# Substitutions in a minibinder against an AbrB/MazE/SpoVT family protein

The target was an AbrB/MazE/SpoVT family DNA-binding domain-containing protein from Salipaludibacillus agaradhaerens.

Target sequence: MENAHHLTLINTHLTCTFSRHQTVRLPYELRKKLPFLQRESVSVIFGDNQHEIKIVRPGPESYHNEMSVNKNGTIRIPSEIKKFMSIKEGDVLSIFLFHNHEGLVLYRC

Starting binder sequence: FKEEMKRAIEEIRRKVREKGLSKDEAESMVLNALIKLVPDSERRSELMEESHRIIKESSTPEEALDKIERLVESQ

A model of the two together, with the target as the first chain:
């Protein structure tokens, strides 16, 4: 991954909504740009702090929680992350992309 | 889960030393490991809350990780 804690993020100006089923759905425009989202699973974890959700390619190291990516780009968010961040049904999350295109960061607001 | 968590904490400790991670960064790594490795949801939540408190009260990530390791060992 990138060195230090200065990962360059690109604002995609896209959003997703947290569903009653504890999922987010990534827009097709984003999914077509990101080969790692074509895999059957992704890691869904806290990012550099507890105010962001990082979605990345599963790696061989680390103890990261993996989630399935559905055919329509739907990904379940771990209940513990939802609770810790106080995310509720209907909340809108802004989508940021790592400059190297190997991951996404979701922010509430 | 204890042995797996101890290994995770040691890896996190190594990254703190090598990369100079902040307390917030170390906390996220601990919480991610707890979500993956602790199967019981109530115990997982309790450990996450207690780990959060330990992080806030500690002066350094290293101090926090030492205390969190002892917390895990006491389970």
């Amino acid at each position: 991954m990138e060195n230090a804690h200065h990962l360059t993020l690109i604002n995609t100006h896209l959003t997703c909504t947290f569903s009653r089923h504890q999922t987010v759905r990534l827009p097709y425009e984003l999914r077509k740009k990101l080969p790692f989202l074509q895999r059957e699973s992704v890691s869904v974890i806290f990012g550099d702090n507890q105010h962001e959700i990082k979605i990345v390619r599963p790696g061989p190291e680390s103890y990261h929680n993996e989630m399935s990516v559905n055919k329509n780009g739907t990904i379940r968010i771990p209940s513990e992350i939802k609770k810790f961040m106080s995310i509720k049904e209907g909340d809108v999350l802004s989508i940021f992309l790592f400059h190297n295109h190997e991951g996404l960061v979701l922010y509430r607001c | 889960f204890k042995e797996e968590m101890k290994r995770a904490i040691e890896e996190i400790r190594r990254k703190v030393r090598e990369k100079g991670l902040s307390k917030d960064e170390a906390e996220s790594m601990v919480l991610n490991a707890l979500i993956k490795l602790v199967p019981d949801s109530e115990r997982r939540s309790e450990l996450m809350e207690e780990s959060h408190r330990i992080i806030k009260e500690s002066s350094t990530p290293e101090e926090a990780l030492d205390k969190i390791e002892r917390l895990v060992e006491s389970q």

All structures and effects on binding described here were predicted by computation, not measured.

## Design 1: R7W and E27R

Together, R7W and E27R sharply reduced predicted binding relative to the starting binder. Arg7, in the binder's first helix, had only grazed the target's Tyr63, while Glu27, in the second helix, had rested against the target's Gln50. The variant could not be placed reliably on the target, and the effects of the bulky tryptophan and the charge reversal could not be separated.

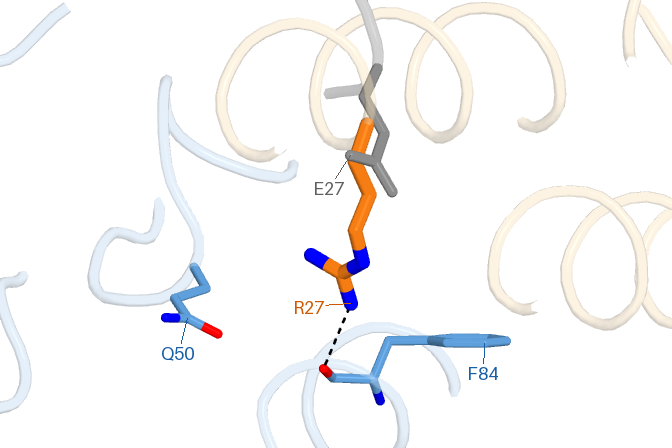
E27R near the target's Gln50 and Phe84, with the old side chain in gray, the new one in orange and target residues in blue. Only one of the repeated predictions is pictured each time, with dashes for its possible hydrogen bonds; the text counts only contacts that most of the models share.

## Design 2: E11L

The first-helix substitution E11L ranked lower than the baseline. Glu11 had brushed the target's Ser62 and Tyr63, and leucine made no consistent contact in its place. The binder may have gained a nonpolar side chain without burying it, although such faint contacts offered little explanation.

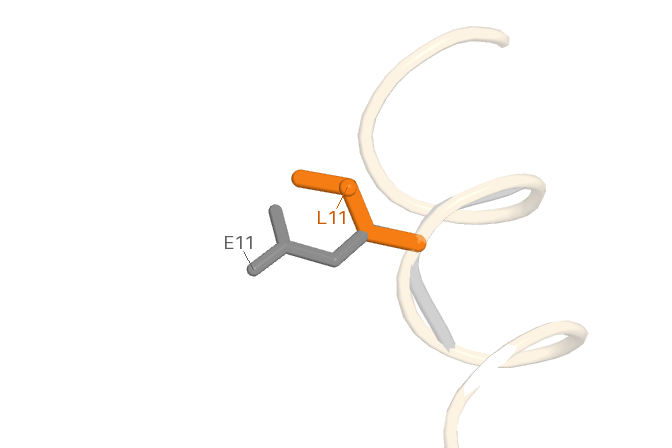
E11L, with the old binder superimposed on the new pose.

## Design 3: A8V

Predicted binding improved with A8V, which became the baseline. Like the alanine before it, this first-helix valine lay against the target's Tyr63, and its extra methyl groups probably covered the aromatic ring better. The binder's Lys36 also gained a contact with the target's Ser62.

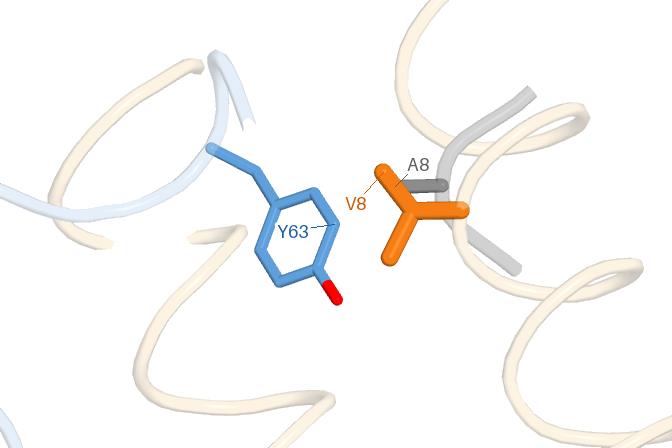
A8V beside the target's Tyr63.

## Design 4: D24Y and R44Q

The pair D24Y and R44Q was predicted to destabilize the complex severely. Asp24, in the second helix, had touched the target's Asn49 and formed a backbone hydrogen bond with its Gln50. Arg44, in the third helix, had made a salt bridge with the target's Glu80, which neutral glutamine cannot form. No dependable model of the complex emerged, and either substitution could have been responsible.

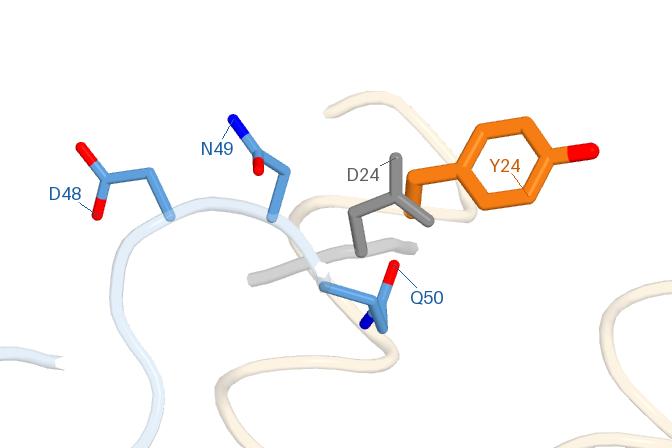
D24Y near the target's Asp48, Asn49 and Gln50.

## Design 5: S45M

S45M was predicted to stabilize the complex and was carried forward. Ser45, in the third helix, had made no lasting contact, whereas methionine reached the target's helical residues Glu80 and Lys83. Both are charged at the tip but have nonpolar stems, which a long, flexible methionine could plausibly cover.

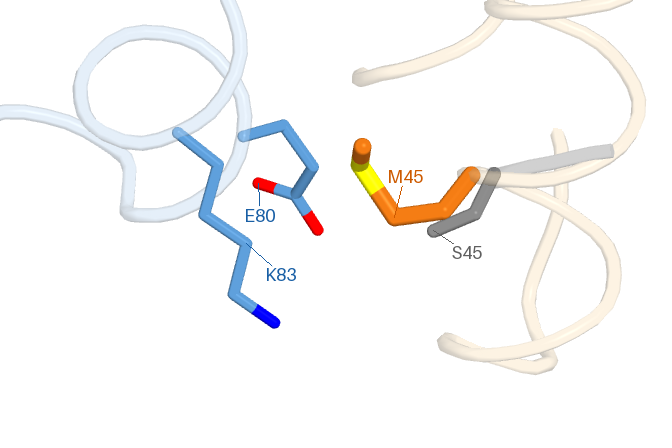
S45M with the target's Glu80 and Lys83.

## Design 6: E49M

With E49M, predicted binding was essentially unchanged, and the baseline was kept. Methionine turned this third-helix position's glancing contact with the target's Phe84 into a fuller one. The binder's Leu31, Met48 and His52 already touched that ring, so further coverage may have added little.

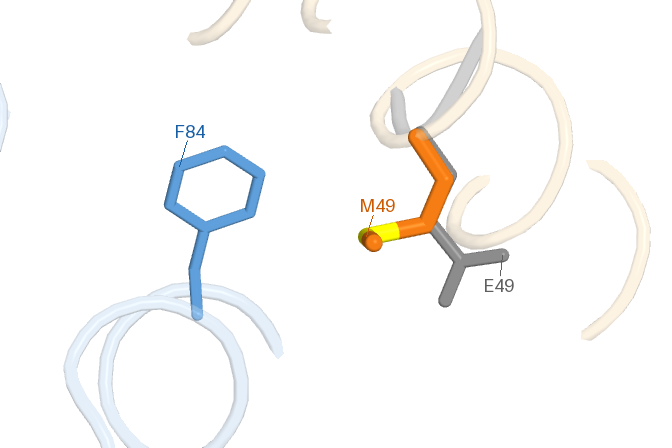
E49M beside the target's Phe84.

## Design 7: L31K

L31K ranked far lower than the baseline. Leu31, in the second helix, had sat against the target's Phe46, Gln50 and Phe84. Lysine still met both phenylalanines, but probably at the cost of partly burying a charge between nonpolar rings. The binder's Asp24 also lost its backbone hydrogen bond with the target's Gln50, and the binder's Glu25 drew away from the target's Asp48. A new salt bridge between the binder's Glu49 and the target's Lys83 did not compensate.

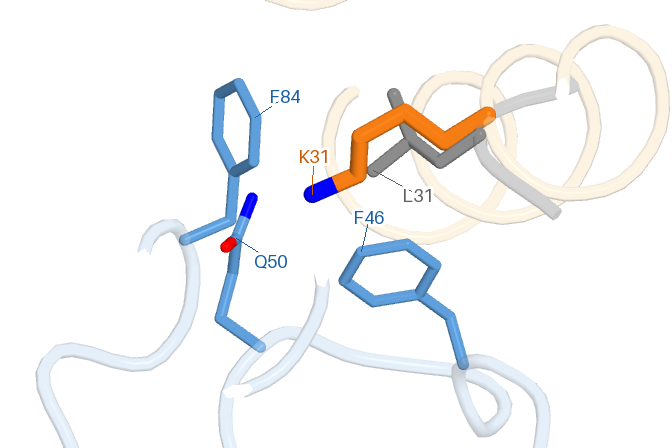
L31K among the target's Phe46, Gln50 and Phe84.

## Design 8: E25D

Although chemically conservative, E25D greatly reduced predicted binding. Glu25, in the second helix, had leaned against the target's Asp48 despite their like charges. The shorter aspartate made a backbone-to-backbone hydrogen bond with that residue, but gave up the packing while keeping the repulsion. The binder's Lys36 also lost touch with the target's His64. These losses may have contributed, but did not clearly account for so large a drop.

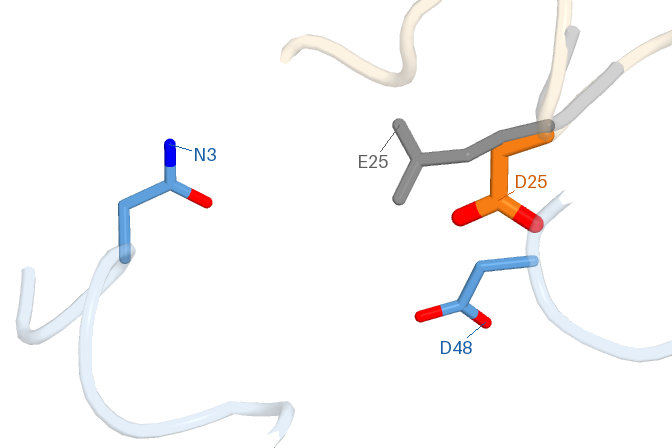
E25D near the target's Asn3 and Asp48.

## Design 9: G20S and N32F

Combining G20S with N32F strongly destabilized the predicted complex. Gly20 lay in a binder loop with no regular target contact. Asn32, in the second helix, had nestled against the target's strand residues Ile45 and Phe46 and hydrogen-bonded to the latter's backbone. The variant's position on the target was uncertain. Phenylalanine is larger and its side chain cannot make that bond, making it a plausible cause, though replacing a loop glycine could also have strained the binder.

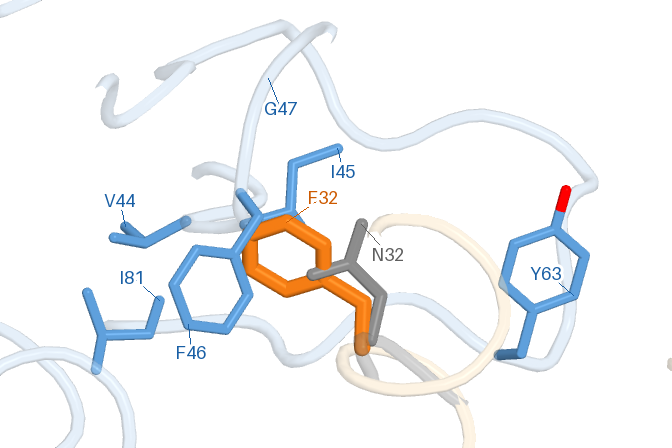
N32F overlaid on the earlier pose, near target residues including Ile45, Phe46 and Tyr63.

## Design 10: N32D and K36E

Predicted binding fell steeply with N32D and K36E, both in the second helix. Aspartate retains asparagine's shape but lacks the amide group able to donate a hydrogen bond to the backbone of the target's Phe46. Lys36 had lain along the target's Tyr63 and His64, and glutamate shortened that side chain and reversed its charge. Without a trustworthy pose or separate variants, the loss could not be assigned to either.

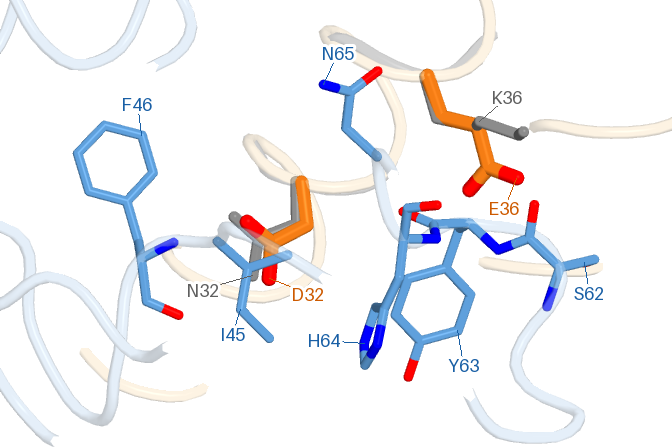
N32D and K36E overlaid on the earlier pose, near target residues including Phe46, Tyr63 and His64.

## Design 11: E11L and R44S

The design carrying E11L and R44S ranked higher and became the baseline. Leu11 settled against the target's Tyr63, which glutamate had only skimmed. Ser44 gave up arginine's salt bridge and scarcely reached the target's Glu80, but the binder's Ser41 now hydrogen-bonded to that glutamate. The binder's Met45 also extended its contacts to the target's Phe84.

Removing the long arginine may have let the third helix sit more closely. E11L alone had ranked lower on an earlier baseline, so its effect may depend on context, and neither substitution could be credited individually. The salt bridge, at least, was dispensable in this combination.

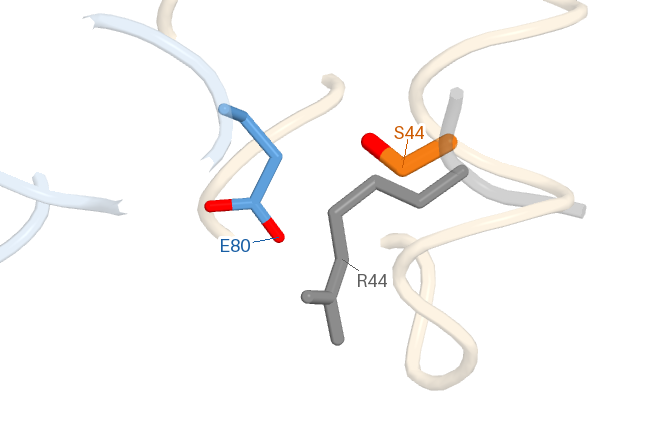
R44S beside the target's Glu80.

## Design 12: L31I and N32D

The adjacent substitutions L31I and N32D were predicted to destabilize the complex greatly. Leu31 had contacted the target's Phe46 and Phe84, and isoleucine would keep its nonpolar character while branching nearer the backbone. Aspartate again removed the amide that had bonded to the backbone of the target's Phe46. No reliable binding arrangement was found. Every design replacing the binder's Asn32 had now ranked far lower, suggesting that it mattered, although each also carried another substitution.

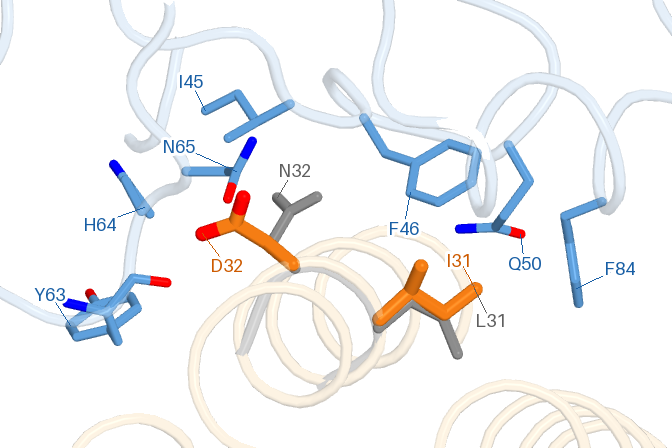
L31I and N32D overlaid on the earlier pose, near target residues including Ile45, Phe46 and Phe84.

## Design 13: M48T

On its own, M48T caused a large reduction in predicted binding. Met48, in the third helix, had spanned the target's Phe46, Glu80 and Phe84, and the variant could not be docked with confidence. Short, polar threonine probably left this space unfilled, and its branched side chain is also less suited to a helix.

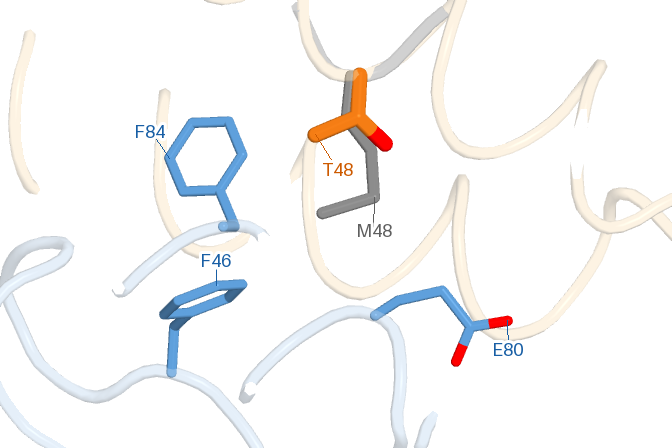
M48T overlaid on the earlier pose, with the target's Phe46, Glu80 and Phe84.

## Design 14: M45W

M45W ranked below the baseline. Tryptophan kept methionine's contacts with the target's Lys83 and Phe84 but not with its Glu80. The binder also lost the hydrogen bond from Ser41 to the target's Glu80 and the contact from Met48 to the target's Phe46. The rigid ring may have propped the third helix away from the surface. Serine had seemed too short here, and tryptophan too bulky.

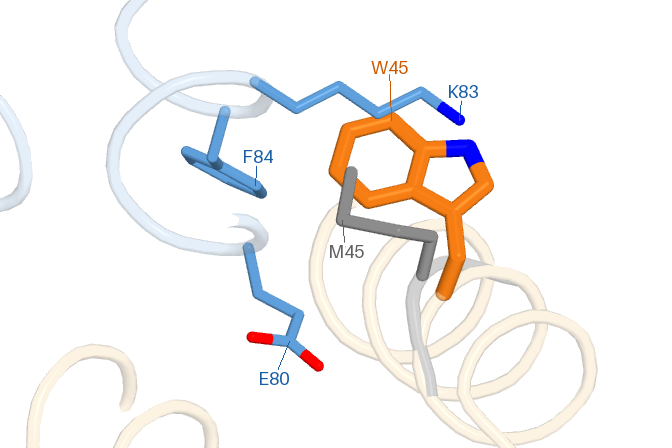
M45W with the target's Glu80, Lys83 and Phe84.

## Design 15: S28A

Predicted binding was reduced by S28A. From the second helix, Ser28 had hydrogen-bonded to a target loop, through the backbones of Gly47 and Asn49 and through Gln50. Alanine, lacking the hydroxyl, merely touched Asn49. The binder's Asp24 and Glu27 lost their contacts with the same loop, suggesting that the serine had held this region together.

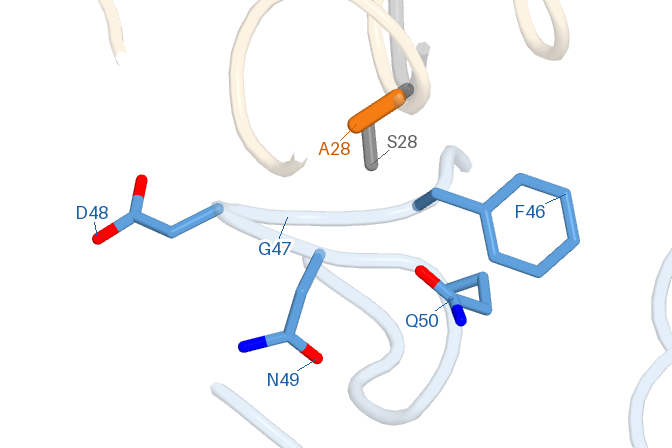
S28A beside the target segment from Phe46 to Gln50.

## Design 16: I35P

With I35P, the design ranked far lower. Ile35, in the second helix, had fitted among the target's Phe46, Asn65, Glu80 and Ile81. The variant gave no credible pose. Proline would fill less of this space and cannot donate the backbone hydrogen bond that a helix needs, so both packing and binder shape probably suffered.

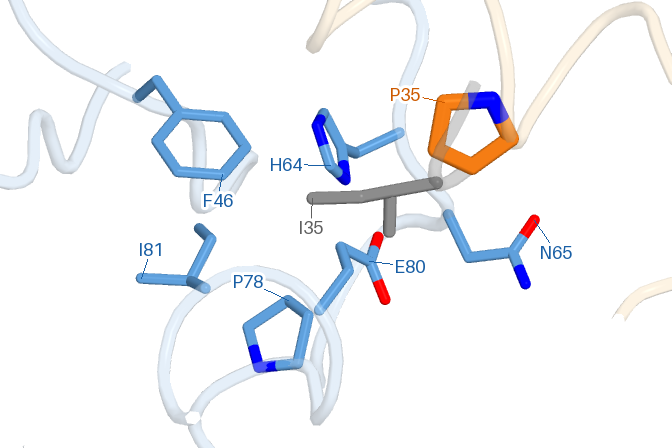
I35P overlaid on the earlier pose, among target residues including Phe46, Asn65, Glu80 and Ile81.

## Design 17: E46R and H52S

The third-helix substitutions E46R and H52S left predicted binding about the same and were not retained. Binder position 46 had no persistent target contact with either charge. Ser52 still touched the target's Phe84, as histidine had, suggesting that a ring was unnecessary there, although the substitutions could have offset each other.

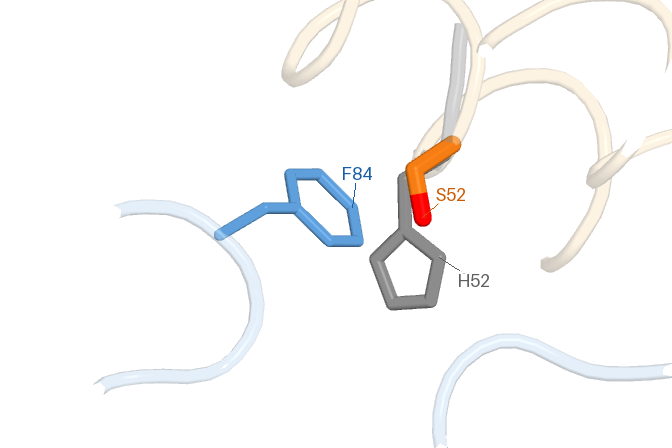
H52S beside the target's Phe84.

## Design 18: H52F

H52F was predicted to destabilize the complex markedly. Phenylalanine might have been expected to extend histidine's contact with the target's Phe84, but the complex could no longer be modelled reliably. The larger, less polar ring may have fitted poorly, though the available contacts did not explain the size of the effect.

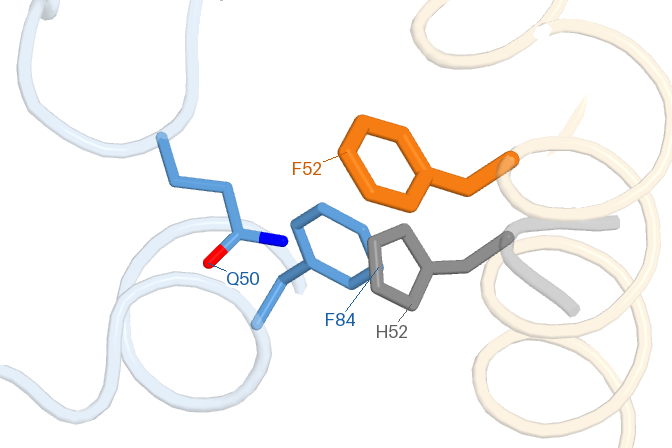
H52F near the target's Gln50 and Phe84.

## Design 19: E25F

E25F reduced predicted binding. Phenylalanine removed the like-charge pairing with the target's Asp48, while keeping both the packing and the backbone hydrogen bond that Glu25 made with it in this baseline. Elsewhere, the binder's Ala33 lost contact with the target's Tyr63. Relieving the apparent repulsion thus brought no net benefit, and the contacts left it unclear why glutamate outranked both aspartate and phenylalanine.

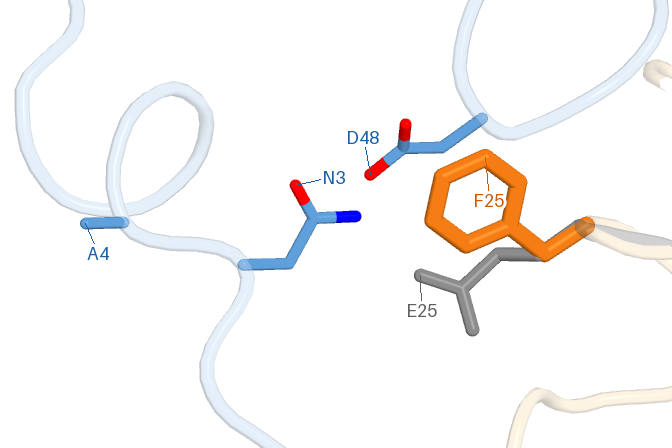
E25F near the target's Asn3, Ala4 and Asp48.

## The resulting binder

Design 11 was the best overall, carrying A8V, E11L, R44S and S45M. It ranked far higher than the starting binder, and its interface was predicted with confidence.

Final binder sequence: FKEEMKRVIELIRRKVREKGLSKDEAESMVLNALIKLVPDSERSMELMEESHRIIKESSTPEEALDKIERLVESQ

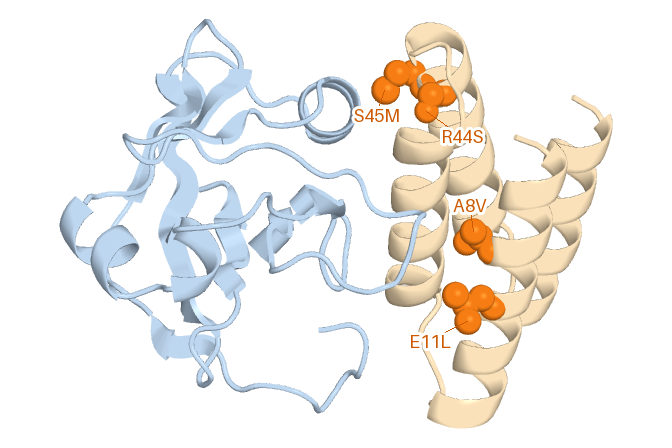
The final complex, with the target in pale blue, the binder in pale orange and the side chains that differ from the start as orange spheres.

## What the predictions favored against this target

The predictions favored nonpolar side chains of moderate size around the target's Phe46, Ile81 and Phe84, supplied by the binder's Leu31, Ile35 and Met48. A flexible methionine at binder position 45 extended this patch across the target's Glu80 and Lys83. On the first helix, Val8 and Leu11 covered the target's Tyr63, joined by Ala33 and Lys36 from the second, although leucine was favored only in a design that also carried R44S.

Small polar side chains suited the target's exposed backbone. The binder's Ser28 anchored the target loop from Gly47 to Gln50, and the binder's Asn32 bonded to the backbone of the target's Phe46, though its importance was never isolated. The target's Glu80 could be served by a hydrogen bond from the binder's Ser41 without a salt bridge. The final model did include one between the binder's Lys15 and the target's Glu2, whose contribution was untested.

Within the binder, the predictions disfavored lysine at 31, proline at 35, threonine at 48, loss of the hydroxyl at 28, and aspartate or phenylalanine at 25. They also disfavored tryptophan at 45 and phenylalanine at 52. Overall, they favored filling small gaps with modest aliphatic side chains while preserving the hydrogen bonds to the target's backbone.